Engineer: The target is the Arabidopsis thaliana glutathione S-transferase TCHQD: MQLYHHPYSIDSQRVRLALEEKGIDYTSYHVNPITGKHMDPSFFRMNPNAKLPVFRNGSHIILDTIEIIEYLERIAEVSSGIEDATFNREVVEWMRKIREWESKLFTLAHIPDNRRLYVSKFLRMVVIARMAESPDLASAYHRKLREAYDTEDKLKDPGALRRSKDHLLRLLDEVETKLEGTTYLAGNEFSMADVMLIPVLARLSLLDLEEEYISSRKNLAEYWALVRRRPSYKKVIGRYFNGWRKYATLVKTWMFVRVRSLLRKY

The starting binder is a nanobody: QVQLQESGGGLVQPGGSLRLSCAASGFTFSSYAMSWVRQAPGEGREWVSSISGSGGSTYYADSVKGRFTIARDNVKNTLYLLMDSLKSDDTAVYYCARDYRYSGSYDEYFDYWGQGTQVTVSS

Folding the sequences together gives this model.
């Protein structure tokens, strides 16, 4: 089993948490989306949406996060010989609800404009270069270019940013209320609903927003402290949020983007 | 309220083609797998085809494989079944069904159904 991902991608973290909690062995391949490597023609043919993560088991390729998690649930049930109820209707409903929040727009709105625009321009030039190199993929690359412009337009719309924030606040209020009566999101046992939520909280921590969104909610704050003690969290997220790995990743990414932009080699 | 409304059924000659549509409302369409299920007169329901929420995965019963194509338009919230090379044993009421799961694999977990549309294949 192979996973193409980036350690700071929310959906990558979701799939990796599921793999670790289920004890499923996999081969990890890092693909940094800021460098545009997810747009390379060989990777793009396998993944025309150019989204992370990409899960592979032999010839079977799965691109959707919830679809991957449902696949992993099925494998775990077969391996154990027990039909476990950890993936029930409430879990699925929480997973959908959490996914509906648009984390990309929220994240980009918290990055300085000059840095965001520099990376956005670089990635558009990468897409244009790939369209010229691979005419058979041109329509799919053109779709990605249009998506990049649509995202830039949303970032100029204060209403869109406000709606994303309000959506998150409502989601966290629902979570706060649920955690009043349960240890974990879908009950007193850890489930795939928690796997969907934890990377959202980690993103808020990464953006220095814990006090505003997490600490202000007593039950959510206790939950956040609890889930960070899990071995899966430490391996998937905690390991990459310590200073040296985060710093090394930032330096390496910025050097790559700046060198490629200066050389005009996309 | 979840609503599924099928259309496009009718009478067709053997070897002919039809396109069924299912208009979906009252839920986030792209978050659910969708399926076509048919019921011939006097028979049980038979699963025909499924498609994942994204449209990335499609599945077909052996009886229709190579003749039928399932598709979805997540912008228009519409599910399709393109039926080619129709045979008399394809005559049935065709139902649109929502899977409560996302992936829409060979396991059927349908929680909502449409009213059905009649397809009749006869000379």

Where is the site?

Analyst: It is mostly helical, with an acidic stretch including target E67, E70 and E77 around R74, and a more basic stretch with R89, V92 and R96. Loop residues D64, E83 and N88 also contribute. Numbering is sequential along each chain and follows no antibody scheme. All structures and outcomes here are computed, and none is measured experimentally.

Engineer: What does S105→Y + E108→S do?

Analyst: Both positions are in CDR3, with no contacts to assign because the starting nanobody cannot be placed reliably. The variant is a better predicted binder and becomes the incumbent, the design that further substitutions build on. Y105 lies against target R74, while S108 has no stable partner. An aromatic ring suits arginine's flat charged group, and removing glutamate may ease repulsion from the acidic stretch, but the two effects cannot be separated.

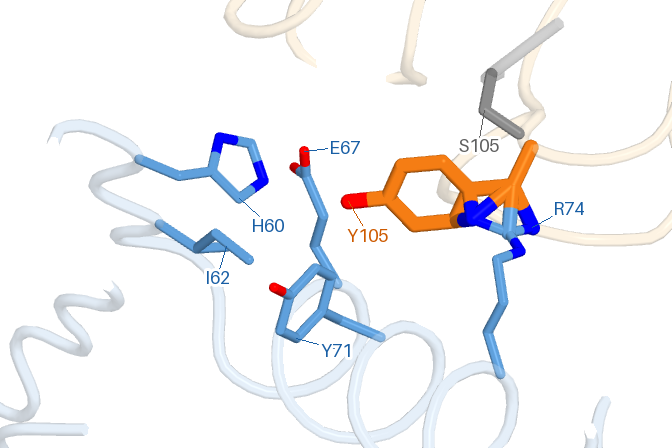
Binder S105→Y, with the old side chain gray, the new one orange and target residues, including E67, Y71 and R74, blue. In every panel, a dashed line is a polar contact in that particular model; the text follows the consensus of the predictions, so the two can differ.

Engineer: And S31→R + Y105→S + S108→E?

Analyst: S31 in CDR1 touches target R96 and makes a backbone hydrogen bond to it; the other two substitutions restore the starting residues. Predicted binding is far weaker, so the incumbent stays. No reliable pose remains. The reversions could explain that alone, though arginine beside target R96 may also be repelled.

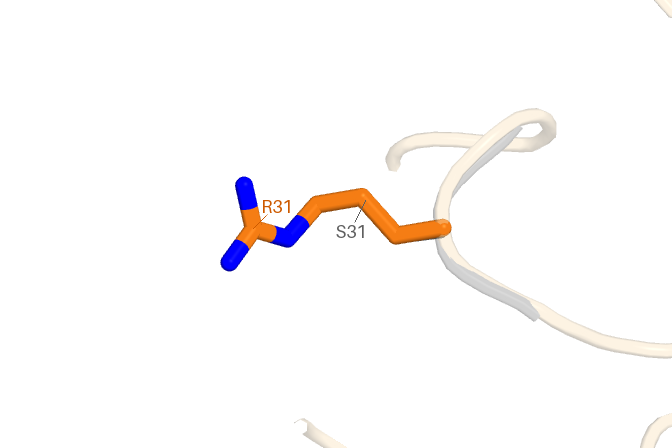
Binder S31→R, with the old binder superimposed on the new pose.

Engineer: What about G53→S + D107→K?

Analyst: Neither G53 in CDR2 nor D107 in CDR3 has a consistent contact. The pair is predicted to strengthen binding and is carried forward. S53 hydrogen-bonds to target E67 through both backbone and side chain, and K107 forms a salt bridge with target D84. Binder S54 gains a backbone bond to E67 as S57 loses its bond there, and binder Y102 shifts from target D64 and E67 to V92 and R96. Both hydroxyl and positive charge plausibly suit this acidic surface.

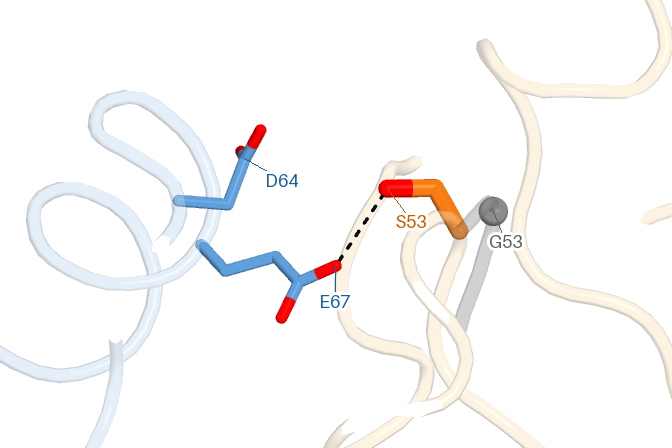
Binder G53→S beside target D64 and E67.

Engineer: How does Y105→S + K107→D + S108→E fare?

Analyst: Y105 now rests on target Y71 and R74, K107 pairs with target D84, and S108 has no regular partner. This variant is far inferior by the score and is dropped. With the starting CDR3 restored, the nanobody has no dependable placement, so S53 apparently cannot hold it alone.

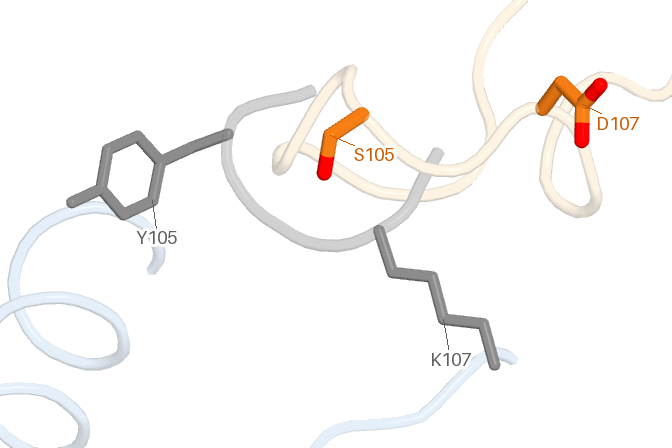
Binder Y105→S + K107→D, with the old binder overlaid on the new pose.

Engineer: What happens with S108→P + Y112→S?

Analyst: Neither CDR3 residue engages the target steadily. The variant is a much poorer predicted binder, and the incumbent stands. The pose becomes uncertain, which direct contacts do not explain. Proline's backbone restriction and the missing ring might together disturb this version of the loop.

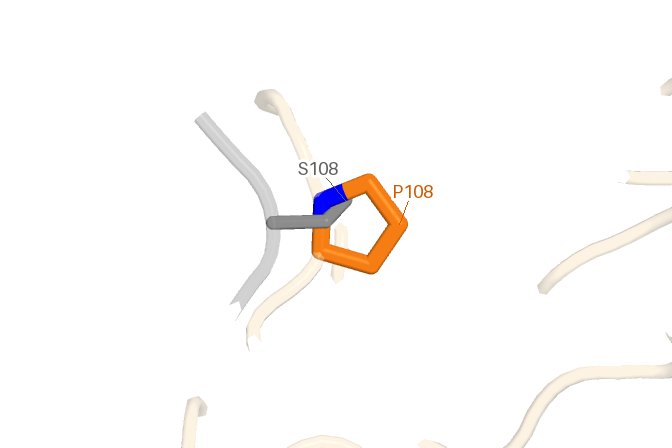
Binder S108→P in close-up.

Engineer: And S103→T + S108→P?

Analyst: S103 in CDR3 sits against target E70, hydrogen-bonding through backbone and side chain; S108 still lacks a partner. The pair is expected to reduce affinity and is not kept. T103 retains those bonds and also touches target E67, while P108 makes no stable contact. Binder R101 moves from target F87 to E70. These contacts offer no clear cause, though both new residues could constrain the loop.

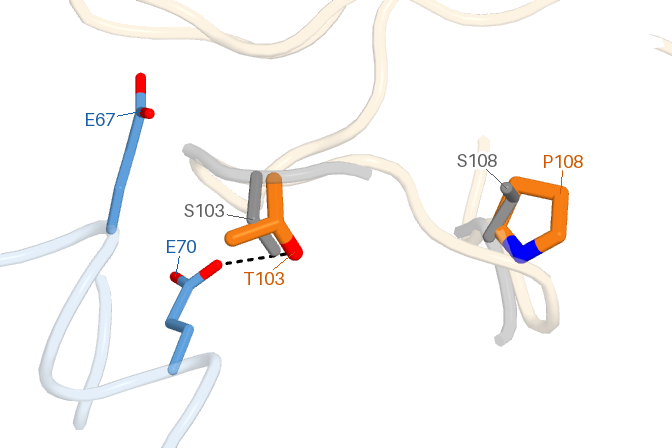
Binder S103→T + S108→P with target E67 and E70.

Engineer: What of S31→D + Y105→S + S108→P?

Analyst: S31 contacts target R96, Y105 contacts target Y71 and R74, and S108 is unengaged. Predicted binding is much weaker, leaving the incumbent in place. No trustworthy pose emerges, even though aspartate could in principle pair with R96. Every design so far with serine at binder position 105 lacks a reliable pose, suggesting that the ring matters, although it never changes alone.

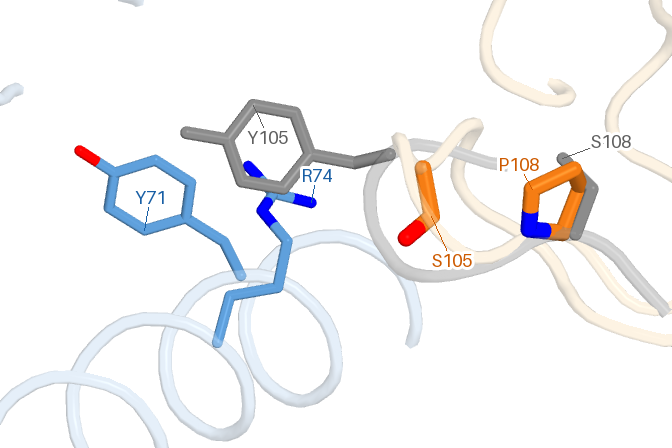
Binder Y105→S + S108→P with target Y71 and R74.

Engineer: How about S35→N + Y100→W?

Analyst: S35 in CDR1 has no persistent contact. Y100 in CDR3 lies against target R89 and V92, with a backbone hydrogen bond to R96. The variant is far superior by the score and becomes the incumbent. W100 keeps those contacts and adds target N88, while binder R101 loses target F87. The larger ring probably covers valine and the neighbouring side chains more fully. N35 stays off the interface, but an indirect contribution remains possible.

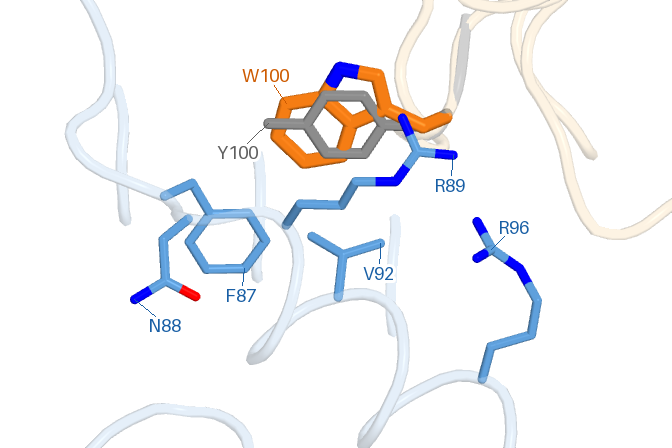
Binder Y100→W among target F87, N88, R89, V92 and R96.

Engineer: What does S57→T + Y106→W give?

Analyst: S57 in CDR2 grazes target H60, and Y106 in CDR3 leans on target R74. The pair is predicted to weaken binding and is set aside. T57 still only brushes H60, while W106 spans target E70 and R74. Binder R101 also reaches E70, and K107 gains salt bridges with target E77 and E83. The added contacts do not account for the decline.

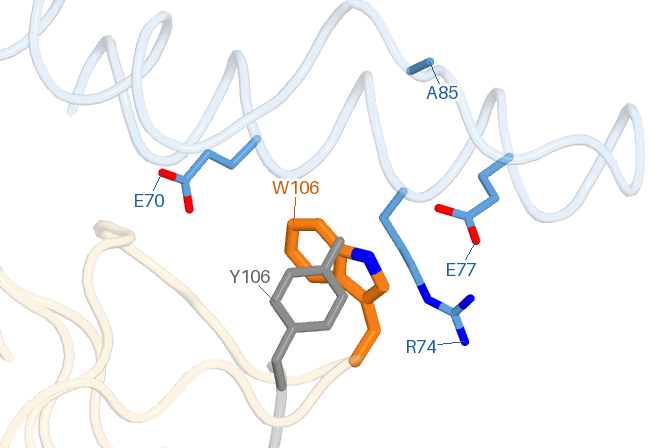
Binder Y106→W with target E70, R74, E77 and A85.

Engineer: And S54→T + Y106→W?

Analyst: S54 in CDR2 hydrogen-bonds to target E67 through backbone and side chain, and Y106 touches target R74. This is a poorer predicted binder, so the incumbent remains. T54 keeps its bonds and presses against target D64 and E67. W106 contacts target E70, E73 and R74 and hydrogen-bonds to E77. However, binder Y105 leaves R74 for target E70 and Y71, and binder D111 loses its packing against target R89. That rearrangement may cost more than the new contacts supply.

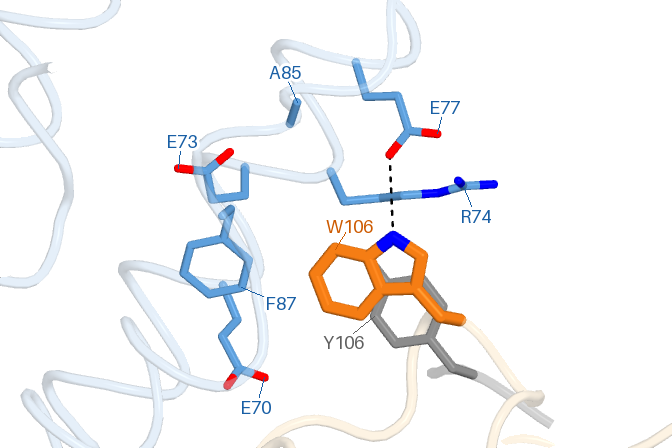
Binder Y106→W with target residues including E70, E73, R74 and E77.

Engineer: What about Y106→W + Y109→E?

Analyst: Y106 again starts against target R74, while Y109 in CDR3 has no steady partner. Predicted binding is slightly stronger, making this the incumbent. W106 covers target E70 and R74, binder R101 reaches E70, and K107 bridges to target E77 and E83. The same gains appear with S57→T + Y106→W, so they do not explain the difference. E109 makes no stable contact and may act through loop shape.

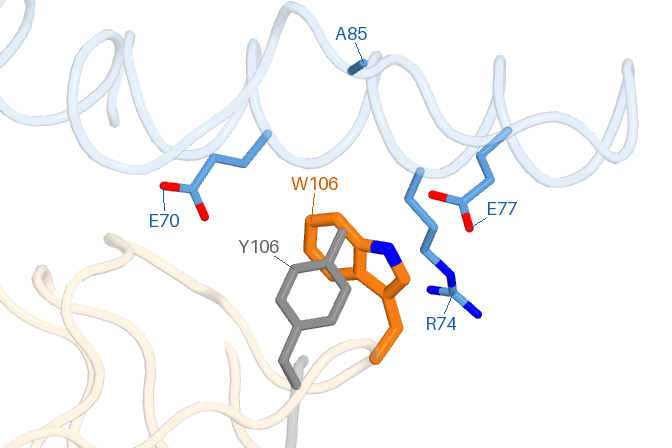
Binder Y106→W near target E70, R74, E77 and A85.

Engineer: What does S57→T do by itself?

Analyst: S57 has no consistent contact in this incumbent. Predicted binding is essentially unchanged, and the substitution is not adopted. T57 skims target E67, binder Y59 gains a hydrogen bond to target R74, and R101 loses target E70. This design differs from the earlier S57→T + Y106→W variant only by E109, which suggests that Y109→E helps indirectly.

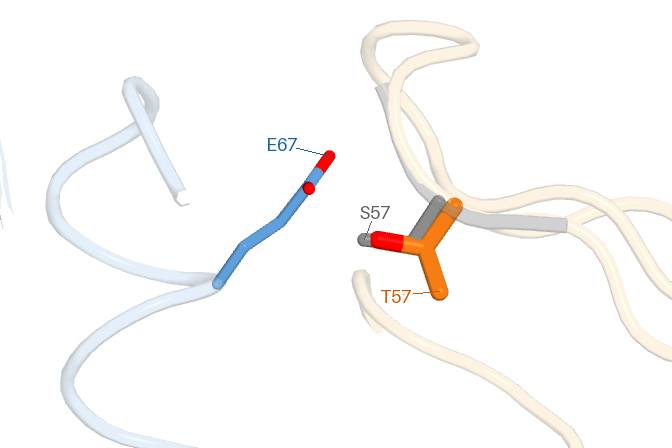
Binder S57→T beside target E67.

Engineer: And S57→T + Y112→S?

Analyst: Neither old residue holds the target steadily. The variant is about level by the score, so the incumbent stays. T57 brushes target H60, S112 has no partner, and binder Y59 and R101 change as with S57→T alone. The ring at 112 seems dispensable in this background.

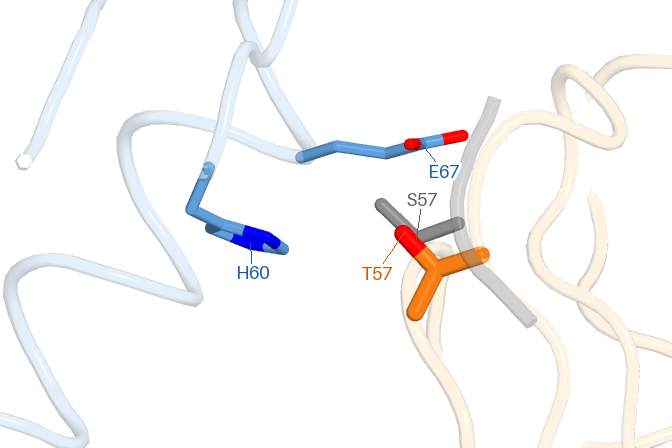
Binder S57→T with target H60 and E67.

Engineer: How does S50→A + S108→P + Y112→S compare?

Analyst: S50 in CDR2 and the two CDR3 residues all lack stable contacts. Expected affinity is about the same, and the incumbent is retained. The new residues make no stable contacts either. Yet S108→P + Y112→S is very damaging in the earlier background, so the intervening substitutions, or A50, may help the loop tolerate it.

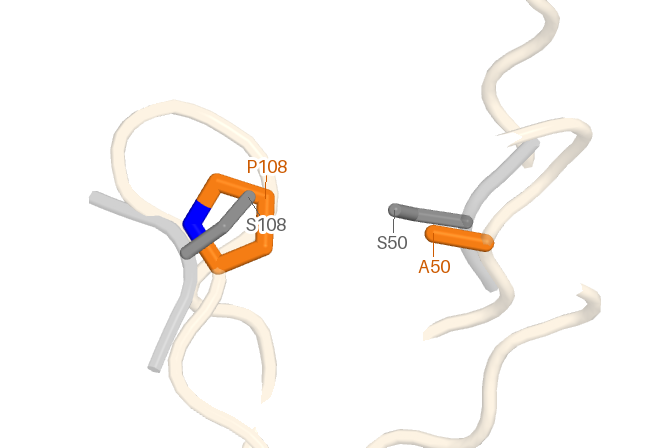
Binder S50→A + S108→P in close-up.

Engineer: Which design is best overall?

Analyst: The incumbent, carrying S35→N + G53→S + Y100→W + S105→Y + Y106→W + D107→K + E108→S + Y109→E. It is a far better predicted binder than the start, with a confidently modelled interface. Its sequence is: QVQLQESGGGLVQPGGSLRLSCAASGFTFSSYAMNWVRQAPGEGREWVSSISSSGGSTYYADSVKGRFTIARDNVKNTLYLLMDSLKSDDTAVYYCARDWRYSGYWKSEFDYWGQGTQVTVSS

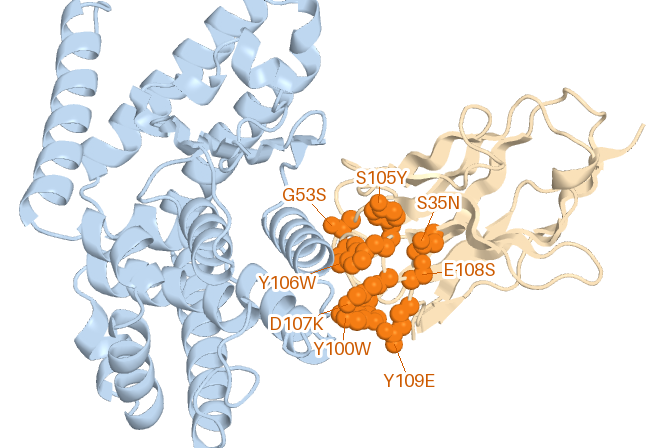
The whole final complex, with the target pale blue, the binder pale orange and side chains that differ from the start as orange spheres.

Engineer: So what does this target want from a binder?

Analyst: The predictions favor an aromatic CDR3 supported by small hydrogen-bonding residues. Binder W100 covers target N88, R89 and V92; Y102 lies against target I66, V92 and R96; and rings at 105 and 106 meet target R74, with no clear advantage for tryptophan at 106. Binder serines 52 to 54 bond to target E67, and the backbone of 102 to 104 bonds to target E70. Binder S31 and Y32 rest on target R96. Charges match locally, with binder K107 facing target E77 and E83, and binder D111 facing target R89.

They disfavor restoring serine at binder position 105, as seen with or without acidic residues at 107 and 108. Threonine at 54 or 103 appears only in poorer predicted binders, and proline at 108 is risky depending on background. Most substitutions come in groups, so these preferences are firmest for the combinations described.